User: The target is a periplasmic heavy metal sensor from a Balneolaceae bacterium: MKRIAKTSLIVLLAALFSTQIFAQKRGNDDRRGDRNRPDRDRIQLLMNIPAEVRSDIHVSVFDEYLSLTDAQKKELIAVDQTFNTKMSEVRDEKVNRRKKGGMMKDLRDEHQQAIHKVLTKDQYSVYLEKREDIRYDIRQRLMAYSKEEG

The starting binder is a nanobody: QVQLQESGGGLVQAGGSLRLSCAASGRTRRILAYGWFRQAPGKEREFVAAISRIFGDTKYVDSVKGRFTISRDNSKNTVYLEMNSLKPEDTAVYYCGAKKGLLFLLGDDDDYDYWGQGTQVTVSS

Predicted complex (target, then binder):
Amino acid sequence: MKRIAKTSLIVLLAALFSTQIFAQKRGNDDRRGDRNRPDRDRIQLLMNIPAEVRSDIHVSVFDEYLSLTDAQKKELIAVDQTFNTKMSEVRDEKVNRRKKGGMMKDLRDEHQQAIHKVLTKDQYSVYLEKREDIRYDIRQRLMAYSKEEG
Amino acid sequence: QVQLQESGGGLVQAGGSLRLSCAASGRTRRILAYGWFRQAPGKEREFVAAISRIFGDTKYVDSVKGRFTISRDNSKNTVYLEMNSLKPEDTAVYYCGAKKGLLFLLGDDDDYDYWGQGTQVTVSS
């Protein structure tokens, strides 16, 4: 079975990208953009996290905030698996970086729409209100997992 | 390959306490959760409590909330179940389980990968 659930590299970058970029600018250290700094090493560590673990963390945090049913947990795992598979296919495409970025953005949008369809109206309302807290908690668990597993 | 060994069972009066231990050995770093299950004579095995190895999140069946506490010591690869205010209906063989890869199923028993041999807990009236 060639389940190469290649990291949701772009998803992790998209989820963490703006936060890390703002933290870098807040530091006012005048760090050069493509330097081999702790941020790059941290991104690499998060990308080594197995796709199943990343999905478990995502669904666990959603459950904490939204009180998911077992059926919804299974559906979200499947939504994540579909996204990871499609993202891996885009990564293997032989296209320029700009076109690849656009394809990945489209997949992220599709992924968010699929997540939305799993949730009830009440859950989605809570999700919108707590979206930044949810993203932060997911990132903190990913970082804790990566630190513990080395 | 992970091996689980329960200990700490025994006979105790109603209202009493016991602490169960489950020592994990082998390749434990891929384990995401530990769980305790129990099986009374003539009944199906039922979920009691679970704990996430890395995050420490816990889940309990309603009938034991406030009386039982699950904990872990990752430096010893050991999970514990502290049982207080024991009742005769808590009498069962208690099993330790460990699972990998599917954290979202902490309270569902289908995908535990490893099981111990069990330890008997008997609560007398």

Where is the site?

Model: It is a helical surface spanning target V53 to I77, together with R141 and Y145. Numbering is sequential along each chain, with no antibody scheme. Every structure and outcome here is a prediction, with no measured affinity behind it. Each trial is compared with the parent, the best design so far.

User: Is L32F in CDR1 with F55Y in CDR2 an upgrade or a downgrade?

Model: The starting binder has no reliable pose, so neither old residue has known partners. The pair is a predicted downgrade. The added aromatic ring and hydroxyl leave the pose unresolved, with no contacts to explain the loss.

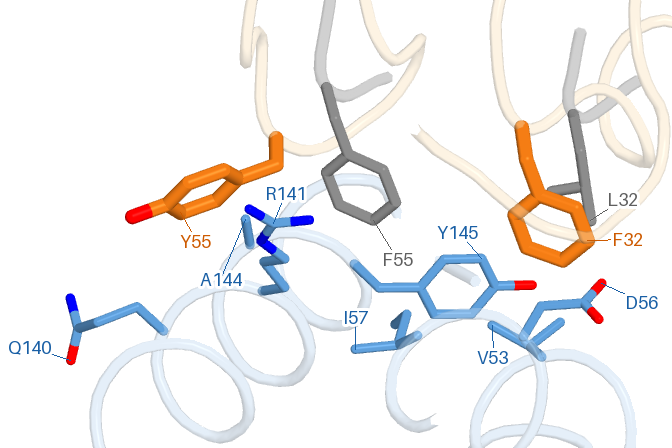
Binder F55Y and L32F with target residues including I57, R141 and Y145, showing old side chains in gray, new ones in orange and the target's in blue. Only one of the repeated predictions is pictured each time, with dashes for its possible hydrogen bonds; the description keeps to bonds found in a majority of the models.

User: Suppose I54G goes into CDR2 and L102Q into CDR3. What happens to binding?

Model: Neither old side chain can be placed on the target. Predicted binding decreases, and the pose stays uncertain. Both substitutions remove hydrophobic surface, which may matter.

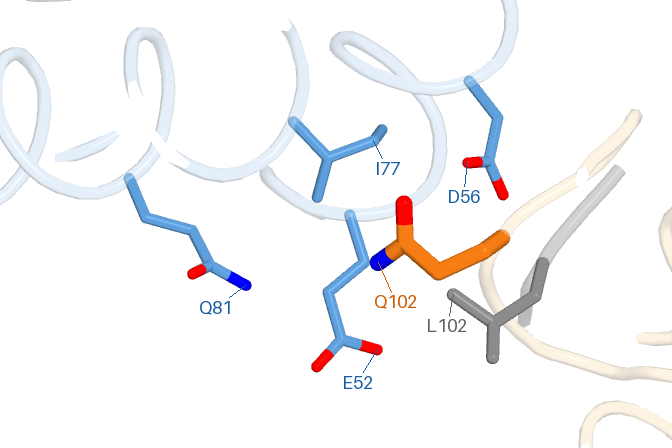
Binder L102Q with target E52, D56, I77 and Q81.

User: If CDR3 acquires G101N and L103P, which way does binding move?

Model: The partners of G101 and L103 are unknown. Downward, the predictions say, again without a dependable pose. Losing glycine and gaining proline could restrict the loop unhelpfully.

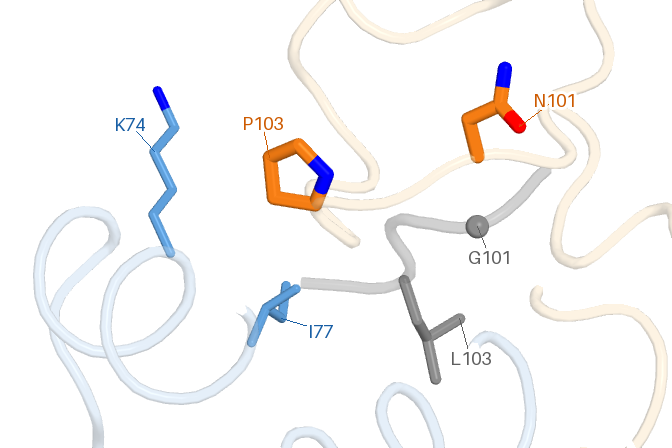
Binder L103P and G101N with target K74 and I77, the old binder overlaid on the new pose.

User: Is a variant with I54Y and D57Q in CDR2 worse than the parent?

Model: Neither I54 nor D57 has an assignable contact. Yes, it is predicted to be worse. It adds bulk and removes a charge, but its placement is too uncertain to blame either.

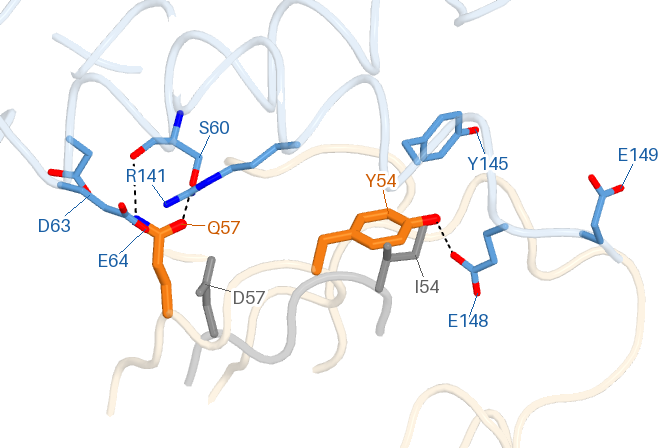
Binder I54Y and D57Q with target residues including E64, R141 and Y145.

User: Is binding enhanced by L102V alone?

Model: L102 has no established partner. No, modelled binding is diminished. The shorter side chain is a handicap in this background, though no trustworthy pose shows why.

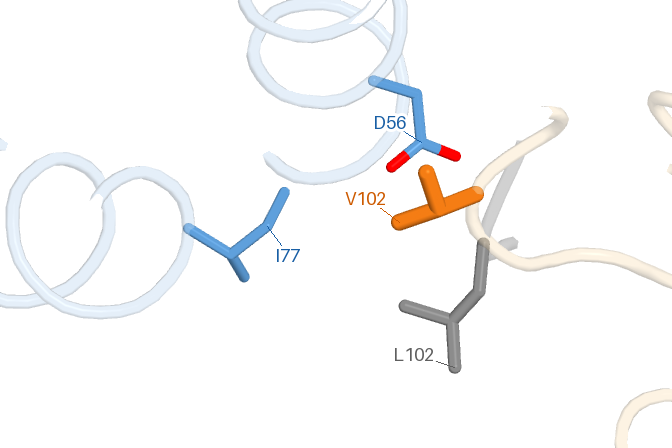
Binder L102V with target D56 and I77.

User: With D57G, L102S and D108G, would binding get stronger?

Model: These CDR2 and CDR3 residues have no defined contacts. No, it is expected to weaken instead. The pose remains unsettled, and the glycines may make the loops harder to order.

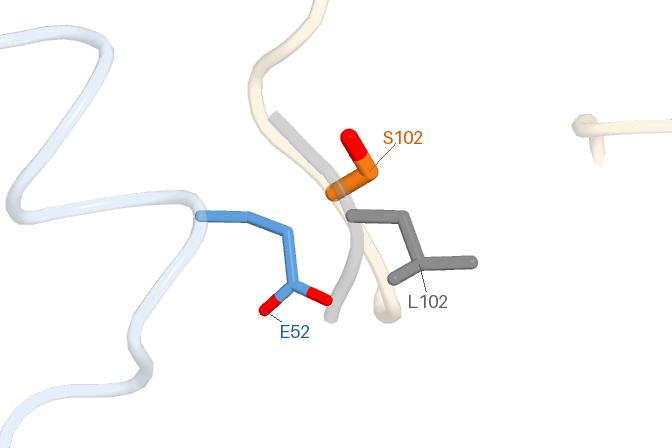
Binder L102S with target E52, the old binder overlaid on the new pose.

User: Are I54K, F55Y and D57E together an upgrade or a downgrade?

Model: What these CDR2 residues touch is unknown. They are a computed downgrade, with no clear pose to supply a reason. The starting design remains the parent.

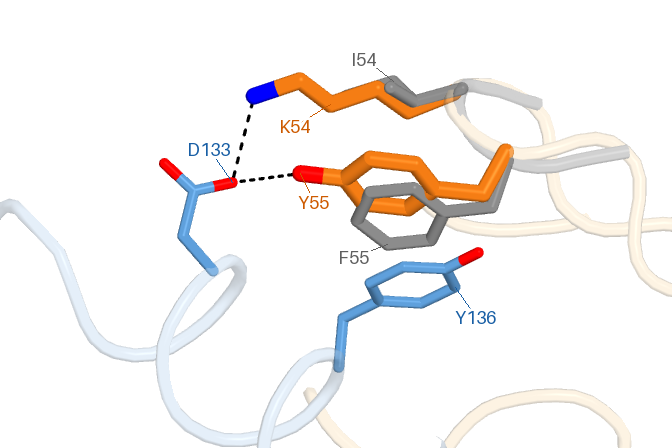
Binder F55Y and I54K with target D133 and Y136, the old binder overlaid on the new pose.

User: Suppose CDR3 takes L105I, L106Y and G107S. What happens?

Model: None of the old residues can be placed. Predicted binding increases, and all three substitutions are carried forward. The binder now has a credible pose, although the new residues make no consistent target contact. They may help indirectly by shaping the loop.

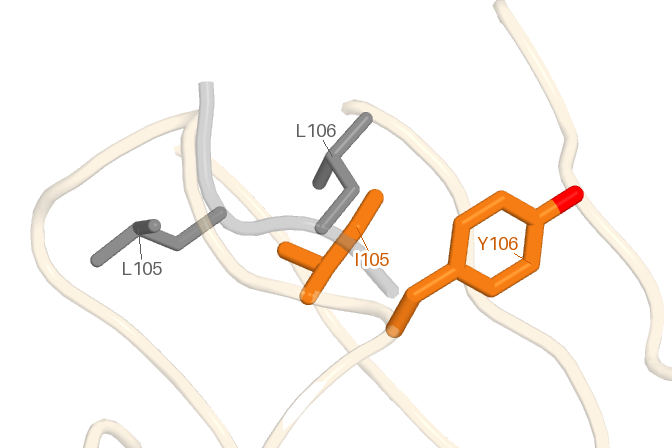
Binder L105I and L106Y, the old binder overlaid on the new pose, with no target residue near enough to draw.

User: If the parent acquires I54N, K59A and G101R, which way does binding move?

Model: Binder I54 rests against target A144, Y145 and E148, while binder K59 grazes target D63 and binder G101 grazes target D56. Predicted binding moves sharply downward, and the pose dissolves. Lost hydrophobic packing, a lost positive charge near D63 or crowding by arginine could each contribute.

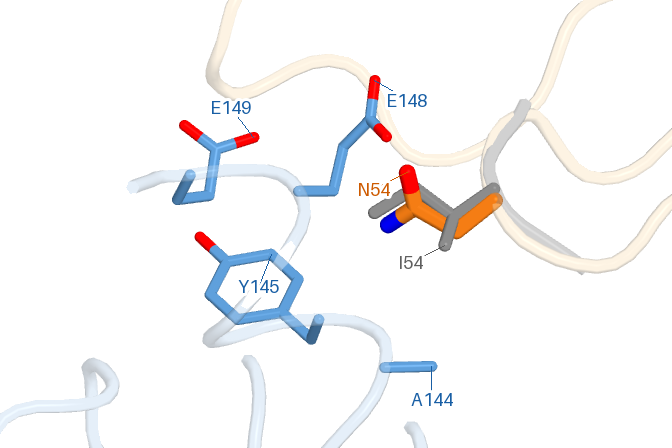
Binder I54N with target A144, Y145, E148 and E149, the variant overlaid on the parent's pose.

User: Is a variant with F104V and D108S in CDR3 worse than the parent?

Model: Binder F104 lies against target D70, K73 and K74, and D108 has no regular partner. No, it is predicted to be better, and becomes the parent.

V104 sits against target D56, V59 and K73, with a backbone hydrogen bond to K73, while S108 has no lasting contact. Binder I105 gains packing on K73 and K74, though binder I54 leaves target A144 and binder L103 leaves target V59 and I77. Valine may fit this spot better, or shedding a negative charge may help near an acidic surface.

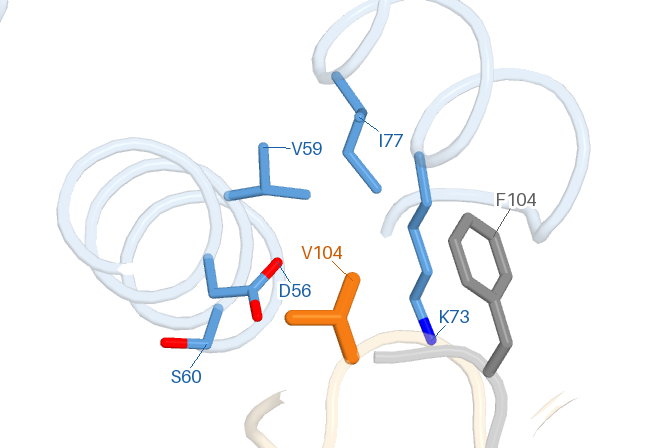
Binder F104V with target D56, V59, S60, K73 and I77, the old binder overlaid on the new pose.

User: Is binding enhanced by L102V with I105L?

Model: Binder L102 packs against target D56 and I57, with a backbone hydrogen bond to D56, and I105 leans on target K73 and K74. Yes, modelled binding is enhanced, and both are kept.

The pose shifts, leaving V102 only brushing D56. The backbone bond to D56 now comes from binder L103, and that to K73 from L105 instead of V104. Binder K59 gains a salt bridge to target D63 but nears the like-charged K73. Binder R53 loses its salt bridge to target E149, and binder I54 leaves target E148. L102V alone hurt the starting design's prediction, so its effect may depend on the surrounding loop, or I105L may outweigh it.

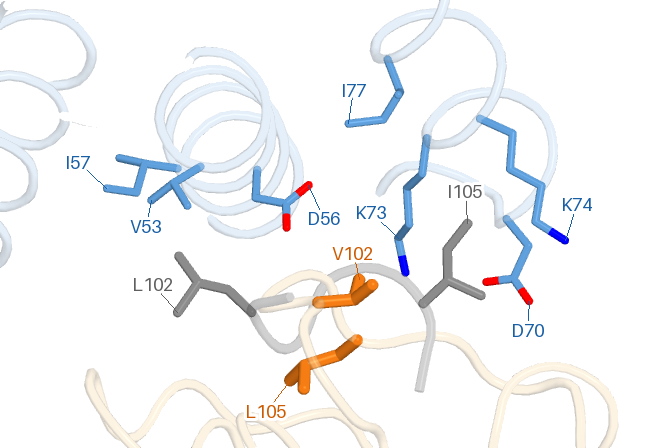
Binder I105L and L102V with target residues including D56, I57, K73 and K74.

User: With I31V, R53L and L105I, would binding get stronger?

Model: Binder I31 in CDR1 and R53 in CDR2 have no persistent contacts, while the L105 backbone hydrogen-bonds to target K73. Yes, it is expected to get stronger, making this the parent. V31 and L53 also lack steady partners, and I105 keeps the backbone bond, so contacts don't explain the gain.

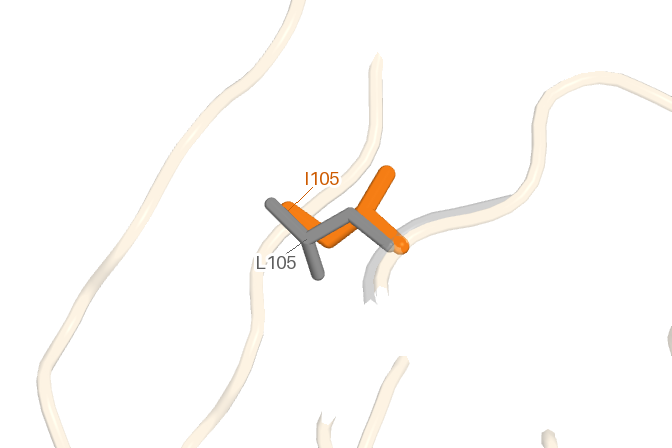
Binder L105I, with no target residue near enough to draw.

User: Is A33T in CDR1 an upgrade or a downgrade?

Model: A33 makes no sustained contact with the target. The substitution is a predicted upgrade and is retained. T33 makes none either, so the benefit is presumably indirect, perhaps through support for neighbouring loops.

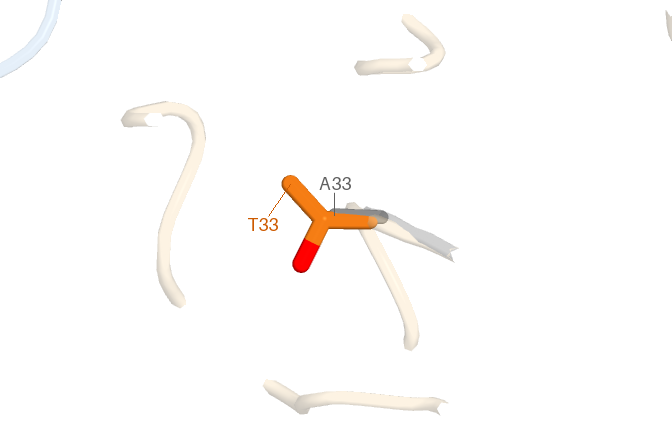
Binder A33T, with no target residue near enough to draw.

User: Suppose V104F and S107G go in. What happens to binding?

Model: Binder V104 nestles against target D56, V59 and K73, and S107 hydrogen-bonds to target D70 through both backbone and side chain. Predicted binding decreases steeply, and no reliable pose remains. Phenylalanine was compatible with an earlier pose but may crowd this one, while glycine removes the hydroxyl that engages D70.

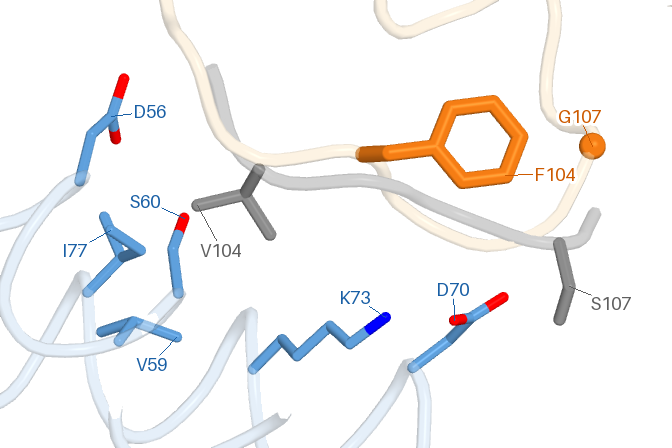
Binder V104F and S107G with target residues including D56, V59, D70 and K73.

User: If the parent acquires S107G with D111P in CDR3, which way does binding move?

Model: Binder S107 has its hydrogen bonds to target D70, and binder D111 forms a salt bridge with target K74 while lying near the like-charged D70. Far downward, by prediction.

G107 only skims D70, and P111 has no stable partner. In the shifted pose, binder L32 meets target Y145 and binder V102 meets target I57. However, binder V104 and I105 lose their hold on K73, and binder Y106 leaves D70. Both trials containing S107G fare badly, suggesting that serine anchors the loop, though neither isolates it.

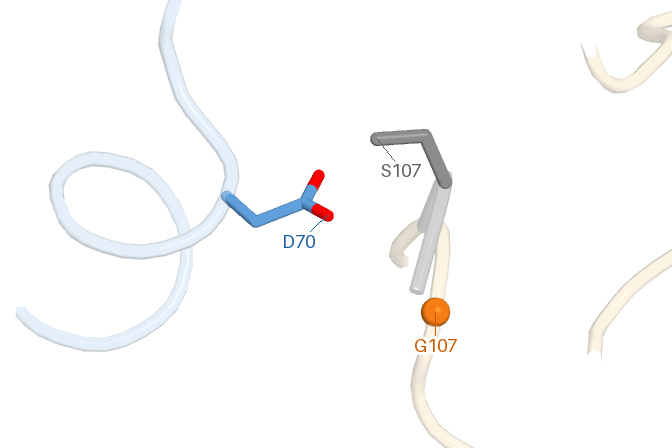
Binder S107G with target D70.

User: Is a variant with F55N and Y106R worse than the parent?

Model: Binder F55 packs against target I57 and R141, and binder Y106 covers target D70, K73 and K74. Yes, it is predicted to be much worse, with no convincing pose. Asparagine offers little to a hydrophobic neighbour, and arginine would bring positive charge beside the lysines. Either could be responsible.

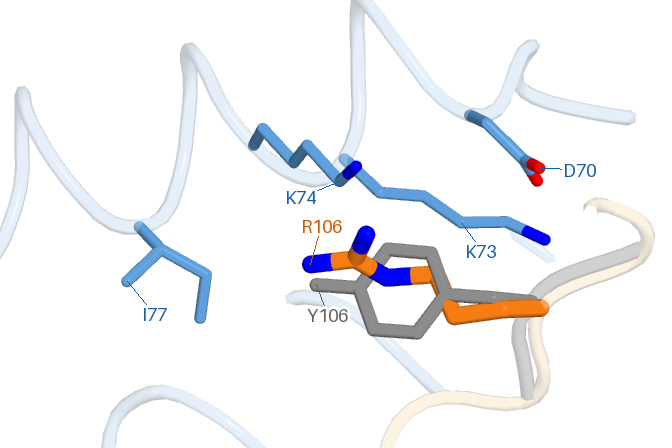
Binder Y106R with target D70, K73, K74 and I77, the variant overlaid on the parent's pose.

User: Which design is best overall?

Model: The parent formed by adding A33T, which has a confidently modelled interface and is predicted to bind far better than the start. It carries I31V, A33T, R53L, L102V, F104V, L105I, L106Y, G107S and D108S.

Its sequence is: QVQLQESGGGLVQAGGSLRLSCAASGRTRRVLTYGWFRQAPGKEREFVAAISLIFGDTKYVDSVKGRFTISRDNSKNTVYLEMNSLKPEDTAVYYCGAKKGVLVIYSSDDDYDYWGQGTQVTVSS

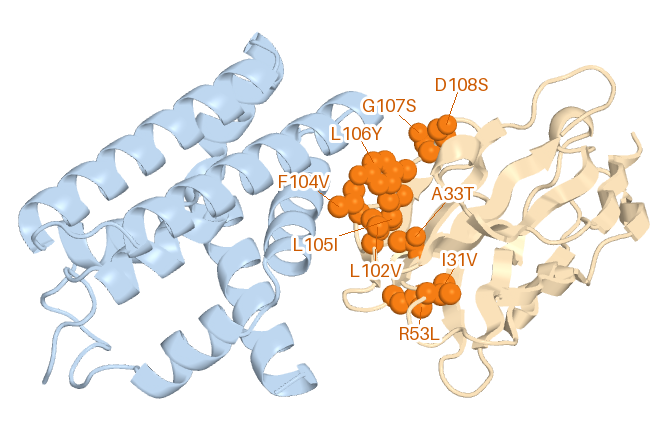
The final complex, with the target pale blue, the binder pale orange and side chains that differ from the start as orange spheres.

User: What does this target want from a binder?

Model: The predictions favor a CDR3 whose backbone hydrogen-bonds to the helical surface: binder L103 to target D56, I105 to K73, and S107 and S108 to D70. Among its side chains, they favor a compact hydrophobe at 104 against target D56, V59 and K73, an aromatic at 106 over D70, K73 and K74, a small hydroxyl at 107 for D70, and an acid at 111 for K74. Either leucine or isoleucine makes the backbone bond at 105.

On the CDR2 side, they favor hydrophobic I54 against target Y145 and aromatic F55 against target I57 and R141. Binder D57 pairs with target R141 despite nearby E64, and binder K59 pairs with target D63. Away from the contacts, they favor threonine over alanine at 33.

They argue against polar replacements at 54 and 55, renewed bulk at 104, arginine at 101 or 106, glycine at 107, and losing the charges at 59 or 111. Those substitutions all come in combinations, so each individual warning remains an inference.